# Fitting a minibinder to glutaconyl-CoA decarboxylase subunit gamma

The surface this binder covers has two exposed strand edges and, between them, loops rich in methionine and proline, with charged residues around the rim. It belongs to the gamma subunit of glutaconyl-CoA decarboxylase from Tissierellales. The 71-residue minibinder pairs its first strand with one edge and its fourth strand with the other, and rests a helix against the surface between.

Target sequence: MRKFLINVNGKKYEVEVEEVSNEVQYQSQPIQQKVVESSVQKQNPTEKEVSSEEDKKNISIAKGTEVVYAPMPGTILNINVKEGDIVKSGQTLIILEAMKMENEIVAPKDGKVTGIYVSKGATVKTEDKLVGIE

Starting binder: GPPLDITVKASSKGKSLTLIAKQESENYVRIRIELSNGRVYPFRIKFDGDPEEVIETVIYTSKDLLDALNQ

Folding the sequences together gives this model.
Amino acid sequence: MRKFLINVNGKKYEVEVEEVSNEVQYQSQPIQQKVVESSVQKQNPTEKEVSSEEDKKNISIAKGTEVVYAPMPGTILNINVKEGDIVKSGQTLIILEAMKMENEIVAPKDGKVTGIYVSKGATVKTEDKLVGIE
Amino acid sequence: GPPLDITVKASSKGKSLTLIAKQESENYVRIRIELSNGRVYPFRIKFDGDPEEVIETVIYTSKDLLDALNQ
């Protein structure tokens, strides 16, 4: 059983995510004040059934390279940089469409783009490699 | 209304996640997610001004990343 503590503009929320057995049960349970997270959880955990859609290719990553990963599944709408480009921290590298919104994946540090591991139009999953920066 | 300022903290099985989302402008929210394994995801969301979309996104992304971390 997992609990999320969320603060939105000073208002705090406690959200309980229910995991049952080996199957994901779709349901939403409103958080009642006092009852709480007593939903049973347990049992089986984890079934990360990530099939390998992503069979990593033999991507050679140079020493000192930081890899930027996808924070969520989605579709690559645009790649705003090319190998060899010099980027600054916070600069937009890729636009990823997810949840009906554009997500701008930004550079975590200043550096040079040494690898681009996705293509425009491709779909990605959480933690797929996107860009390498040294 | 005030600009969005969201913090999500979640943990499971000894692993944890902290997400901070702060609105930068009318249509952009800056997000930074840090996992207990040290990985960090900085990005910005472009949204149409509806804060519920941002809230749903940060919750869903947090759940998905925490699930991935627990694998």

Every structure and outcome here is a computed prediction, untested by experiment. Each candidate adds mutations to the template, meaning the best binder so far, and they carry forward only if that candidate becomes the new template.

## The fourth strand and the end of the helix

Q: What happens to binding when the binder carries R39F and Q71E?

A: Predicted binding deteriorates sharply. Binder Arg39 lies against target Tyr69 and forms a salt bridge with target Glu127. Phenylalanine keeps the tyrosine contact but has no charge to offer, and binder Tyr41 also loses its hydrogen bond to that glutamate. Binder position 71 makes no lasting contact either way, so R39F is the likelier cause.

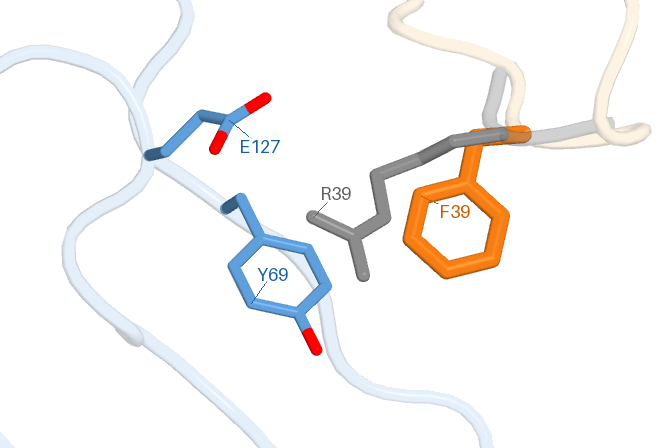
R39F beside target Tyr69 and Glu127, with the old side chain in gray, the new one in orange and target residues in blue. Dashes in these pictures mark polar contacts in a single prediction; some don't hold up in repeat predictions, and the text doesn't count them.

Q: Is the candidate with R39G and L65H predicted to improve on the template?

A: No, it is a large step backward. Glycine removes the side chain that reaches target Tyr69 and Glu127, while histidine puts a polar ring where leucine meets target Thr126. The candidate cannot be placed reliably on the target, so its new contacts are unknown.

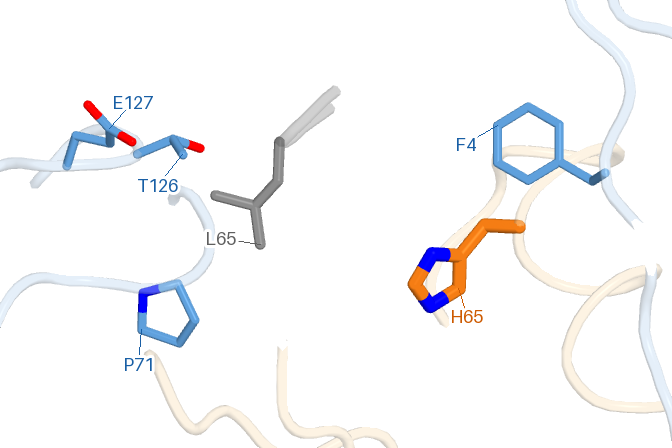
L65H, with the candidate laid onto the template's pose, near target Phe4, Pro71, Thr126 and Glu127.

Q: Are L65F and L66F together beneficial, detrimental or neutral?

A: Strongly detrimental, by prediction. Binder Phe65 touches target Pro71 as well as Thr126, and binder position 66 shifts from target Arg2 to Phe4. However, binder Lys63 leaves that phenylalanine, and binder Asp64 loses its hydrogen bond to the threonine. Adjacent bulky rings may disturb how the helix sits.

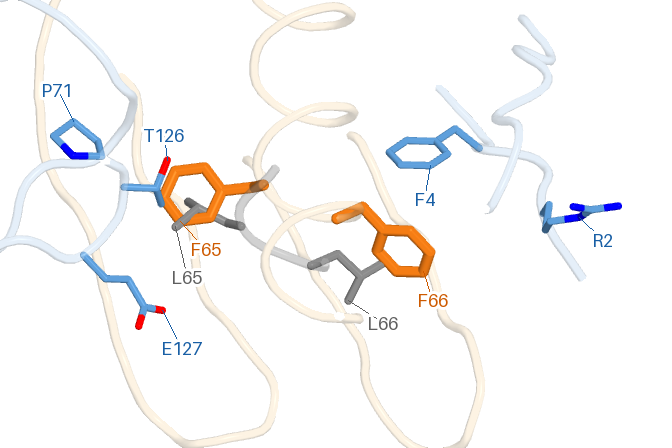
L65F and L66F among target Arg2, Phe4, Pro71, Thr126 and Glu127.

## The first strand and the rim around target Thr126

Q: Are D5T and K9L worth making?

A: Not for binding, as no change is expected. Both positions hydrogen-bond through their backbones, to target Asn9 and Leu5 respectively, and these bonds survive the change of side chains. Binder Leu9 adds a contact with target Leu5, without evident benefit.

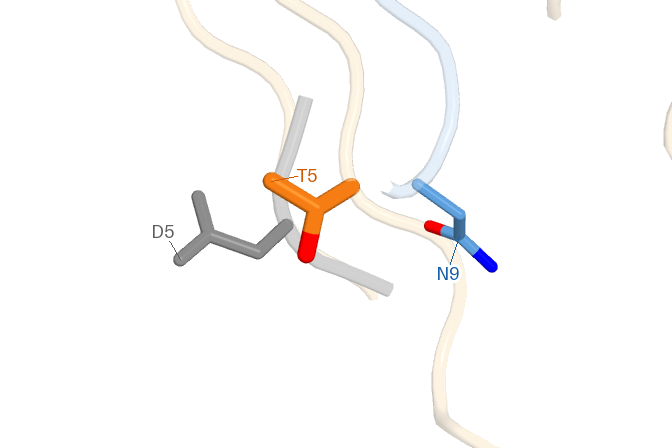
D5T next to target Asn9.

Q: How does binding respond to D64I and A68V?

A: It is predicted to improve, and this candidate becomes the template. Binder Ile64 replaces a hydrogen bond to target Thr126 with nonpolar contact. Binder Val68 reaches target Thr126 and Glu127, where alanine has no consistent partner. The branched side chains plausibly cover this rim better, though their contributions cannot be separated.

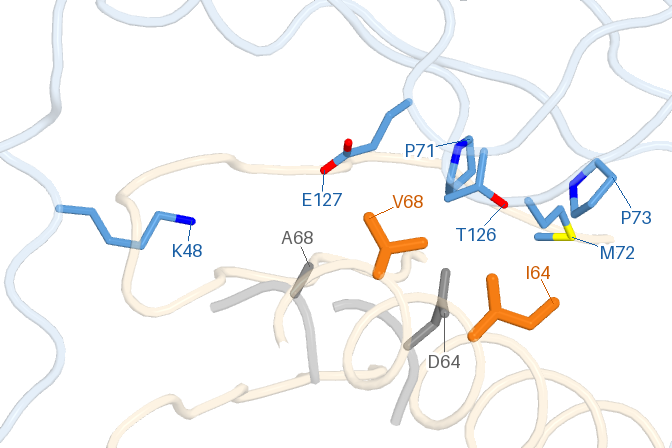
D64I and A68V near target Pro71, Met72, Pro73, Thr126 and Glu127.

Q: Would P2S with R39P be an improvement on the template?

A: No, a large decline is predicted. Binder position 2 only grazes target Asn9 before and after. Proline at binder position 39 gives up arginine's contacts with target Tyr69 and Glu127, and it generally suits strands poorly because it lacks a backbone NH. That makes R39P the more plausible cause.

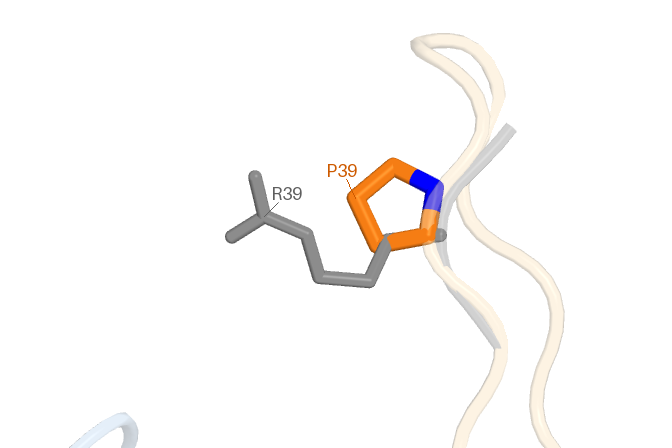
R39P, with the template laid onto the new pose and no target residue near enough to draw.

Q: Which label fits P2T with I59Q: beneficial, detrimental or neutral?

A: Detrimental, in the prediction. Binder position 2 stays at the fringe. Gln59 on the binder helix still meets target Ile6, but puts a polar amide against a hydrocarbon side chain, probably a poorer match than isoleucine. Nearby contacts with target Phe4 and Val17 disappear, although binder Ser11 gains a backbone hydrogen bond to target Lys3.

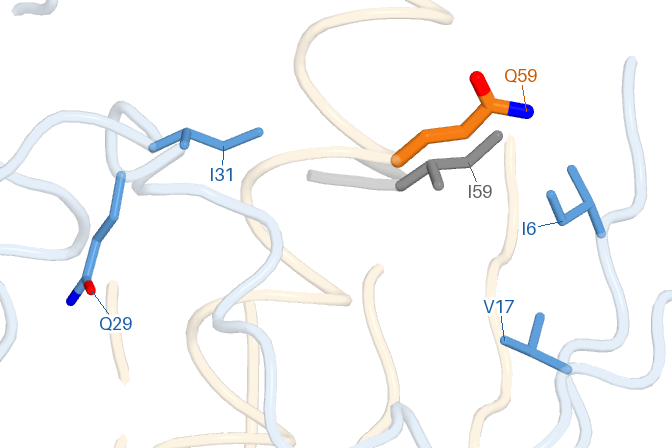
I59Q with target Ile6, Val17, Gln29 and Ile31.

Q: Is it worth putting Y41K and V68K into the binder?

A: Probably not, since binding is predicted to fall steeply. Binder Tyr41 spreads across target Tyr69, Ala70 and Pro71 and hydrogen-bonds to Glu127. Lysine forms a salt bridge with that glutamate but otherwise touches only the proline. Binder Lys68 keeps valine's partners, so the missing ring is a reasonable suspect, though both new charges could contribute.

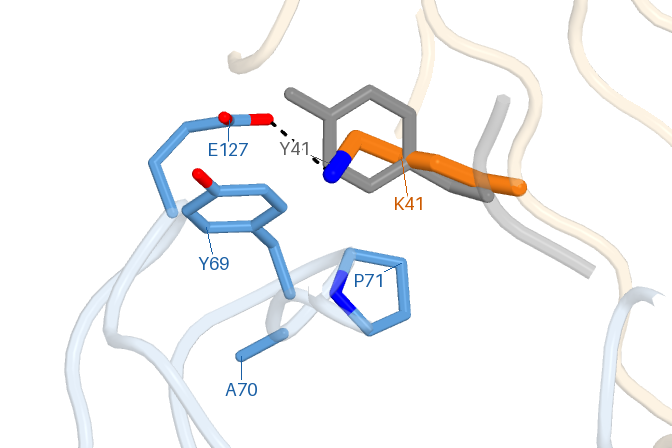
Y41K beside target Tyr69, Ala70, Pro71 and Glu127.

## In and around the methionine patch

Q: What do P2L and E53T do to binding?

A: Predicted binding stays level. Binder Leu2 just brushes target Asn9, as proline does, and binder Thr53 retains glutamate's contact with target Met101. That contact apparently does not need a negative charge.

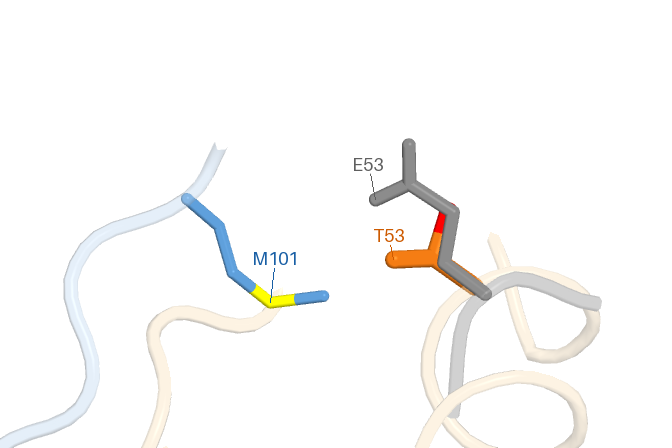
E53T next to target Met101.

Q: Does the candidate with K9R and I45F improve on the template?

A: No, the two are predicted to be roughly equal. Binder Arg9 preserves the backbone pairing with target Leu5. Binder Phe45 stays against target Met101 but drops isoleucine's contact with Asn103, while neighboring binder Arg44 loses hydrogen bonds to target Gly90 and Thr92. The larger ring finds no new partner.

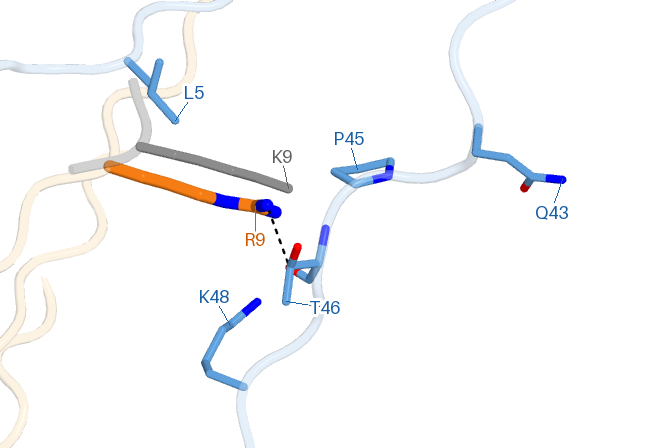
K9R with target Leu5, Gln43, Pro45, Thr46 and Lys48.

Q: Is the pairing of T57H and L66M beneficial, detrimental or neutral?

A: Beneficial, by prediction, so both mutations join Ile64 and Val68 in the template. Binder Thr57 touches only target Met99, whereas histidine lies among Met72, Met99 and Met101 and hydrogen-bonds to target Asn103. A flat ring with polar nitrogens suits that mixed site. Binder Met66 also settles against target Phe4, which leucine only skims, so either mutation could supply the gain.

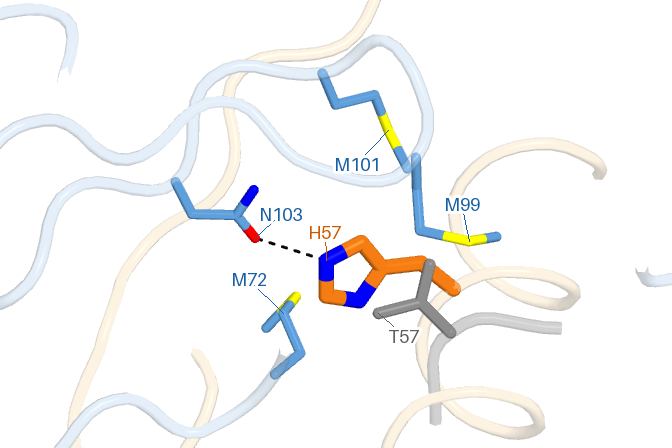
T57H among target Met72, Met99, Met101 and Asn103.

Q: How about V8I and P42L: are they worth it?

A: Not for binding, which is expected to hold steady. Binder Ile8 adds target Phe4 to its contact with Ile6. Binder Leu42 keeps the backbone bond to target Val106 and the contact with Pro108, but no longer nestles against the valine. Hydrogen bonds to target Glu102 and Glu127 also drop out, so gains and losses may cancel.

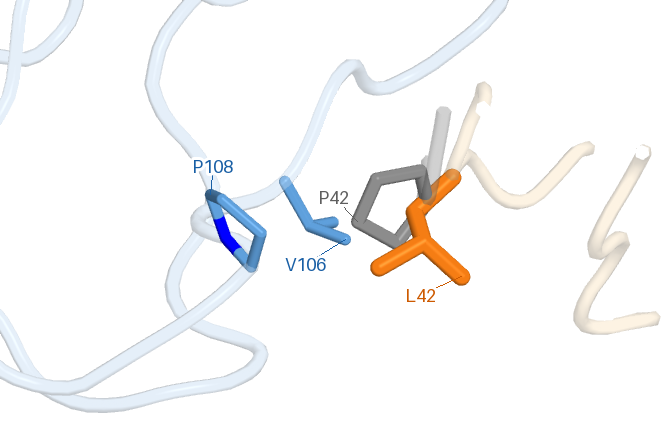
P42L beside target Val106 and Pro108.

Q: What happens when the binder carries F43Q and H57R?

A: Modelled binding deteriorates greatly. Binder Phe43 sits against target Pro71, Met72, Asn103 and Ile105, while glutamine reaches only the proline. Binder Arg57 keeps histidine's partners and adds a hydrogen bond to the backbone of target Ala98. This points toward the ring's removal from a largely nonpolar site, without clearing the arginine.

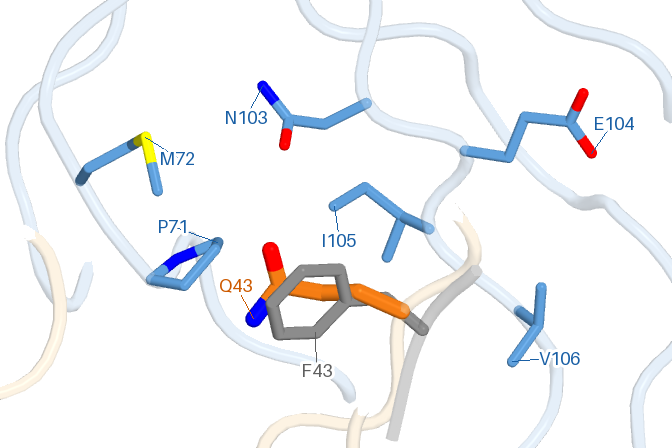
F43Q with target Pro71, Met72 and the strand from Asn103 to Val106.

## The helix face and the flanking strands

Q: Are K63E and I64R predicted to make a better binder than the template?

A: No, a roughly equal one. Binder Glu63 gains a salt bridge with target Arg2, keeping lysine's contact with Val17 but not Phe4. Binder Arg64 stays against target Pro73 and leaves Thr126. The new charge pair may offset the lost packing, or both changes may matter little.

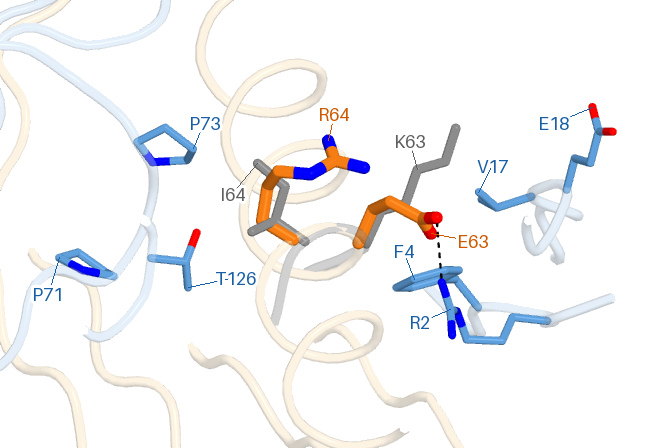
K63E and I64R near target Arg2, Phe4, Val17, Pro73 and Thr126.

Q: Beneficial, detrimental or neutral: where do S11D and F43Y fall?

A: Neutral, as computed. Binder Tyr43 keeps phenylalanine's contacts with target Pro71, Met72, Asn103 and Ile105, which suggests that the aromatic ring matters and a hydroxyl is tolerated. Binder position 11 hardly meets the target as either serine or aspartate.

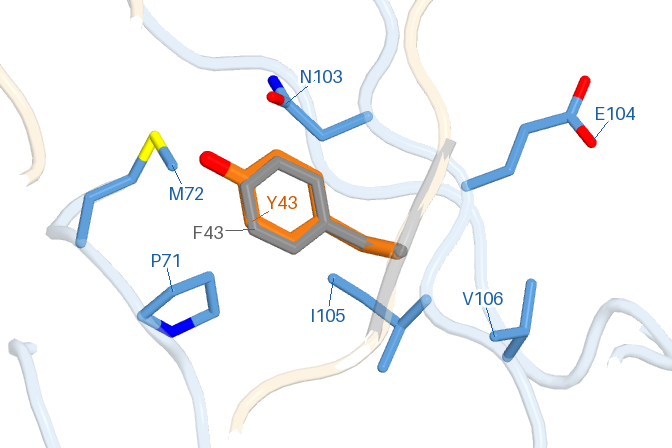
F43Y with target Pro71, Met72, Asn103 and Ile105.

Q: Would V8I and E56Y be worthwhile?

A: Not for binding, where no shift is predicted. Binder Ile8 touches target Ile6 just as valine does. Binder Tyr56 leans on target Met99, which glutamate scarcely reaches. The contacts do not explain why this reasonable pairing of ring and methionine brings no gain.

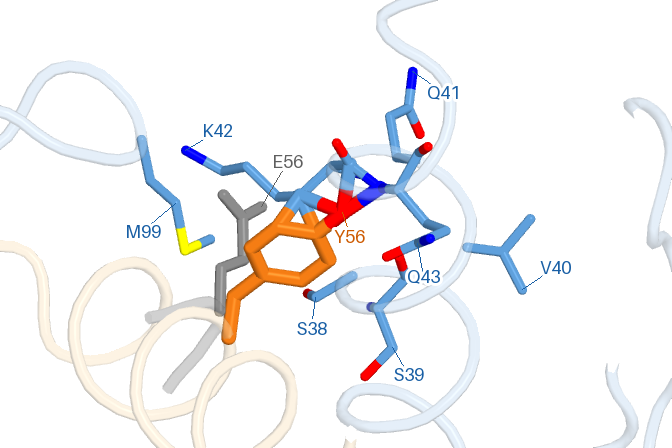
E56Y near target Met99 and the stretch from Ser38 to Gln43.

Q: How does binding fare with Y41S and D67E?

A: It is predicted to weaken. Serine at binder position 41 is too short to retain tyrosine's contacts with target Tyr69, Ala70, Pro71 and Glu127. Binder Glu67 has aspartate's charge but a longer reach, and loses the salt bridge to target Arg2. Either loss could matter.

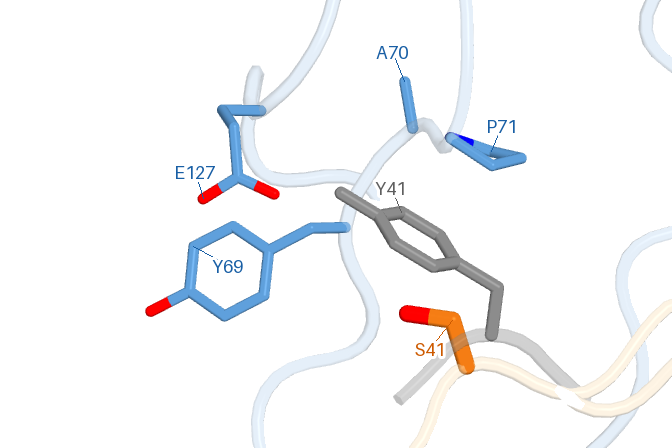
Y41S with target Tyr69, Ala70, Pro71 and Glu127.

Q: Do D5E and K9R improve on the template?

A: No, the prediction is about even. Each mutation lengthens a side chain while keeping its charge, and the backbone hydrogen bonds to target Asn9 and Leu5 persist. These positions again seem to work mainly through the backbone.

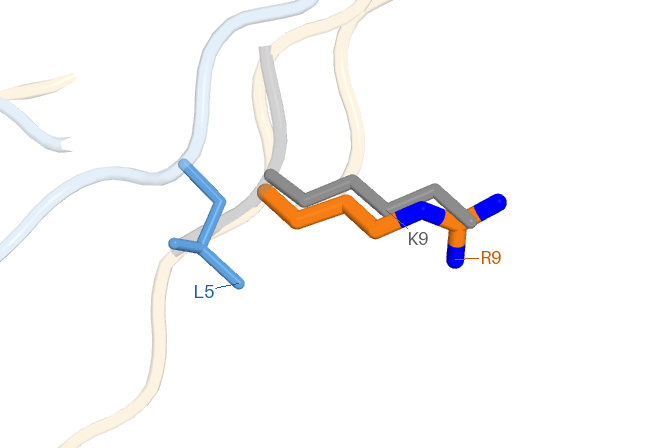
K9R next to target Leu5.

Q: Should I45R with Y60M be labelled beneficial, detrimental or neutral?

A: Detrimental, according to the prediction. Binder Arg45 keeps target Met101 but loses Asn103, and binder Met60 meets target Met99 as tyrosine does. Binder Lys46 loses its backbone bond to target Glu102, and binder His57 parts from target Met72. Similar losses occur in neutral candidates, so the cause may instead be a charge beside methionine or the missing tyrosine ring.

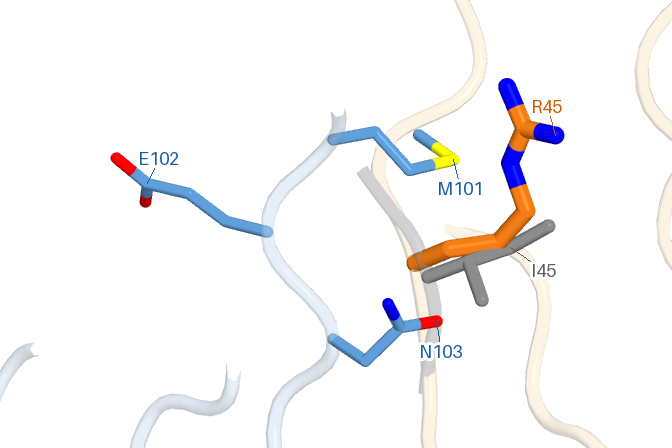
I45R beside target Met101, Glu102 and Asn103.

## The whole interface

The best design overall carries T57H, D64I, L66M and A68V. It is predicted to bind far better than the starting binder, and its interface is modelled with confidence.

Final binder: GPPLDITVKASSKGKSLTLIAKQESENYVRIRIELSNGRVYPFRIKFDGDPEEVIEHVIYTSKILMDVLNQ

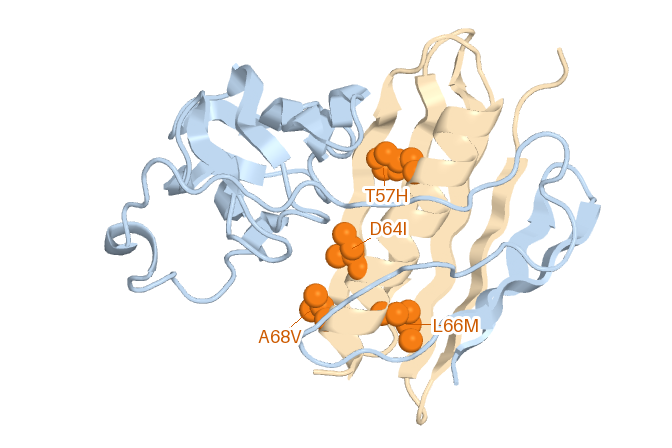
The final complex, with the target in pale blue, the binder in pale orange and side chains that differ from the start as orange spheres.

## What this target wants

The predictions favor a binder that pairs with both strand edges and keeps large side chains on its fourth strand: arginine at 39 for target Tyr69 and Glu127, tyrosine at 41 across target Tyr69 to Pro71, and phenylalanine or tyrosine at 43 against target Pro71, Met72 and Ile105. Binder position 45 accepts isoleucine or phenylalanine. On the first strand, positions 5 and 9 bond through the backbone and tolerate varied side chains.

On the helix, the predictions favor histidine at 57 among the target's methionines, together with methionine at 66 against target Phe4. They also favor isoleucine at 64 with valine at 68 over target Thr126, and keeping isoleucine at 59 and aspartate at 67 for target Ile6 and Arg2, respectively.

Because the mutations come in pairs, these preferences for single positions are inferences. With that caution, the predictions argue against replacing binder Arg39, removing the rings at 41 or 43, placing polar or charged side chains at 45 or 59, and putting phenylalanines at both 65 and 66.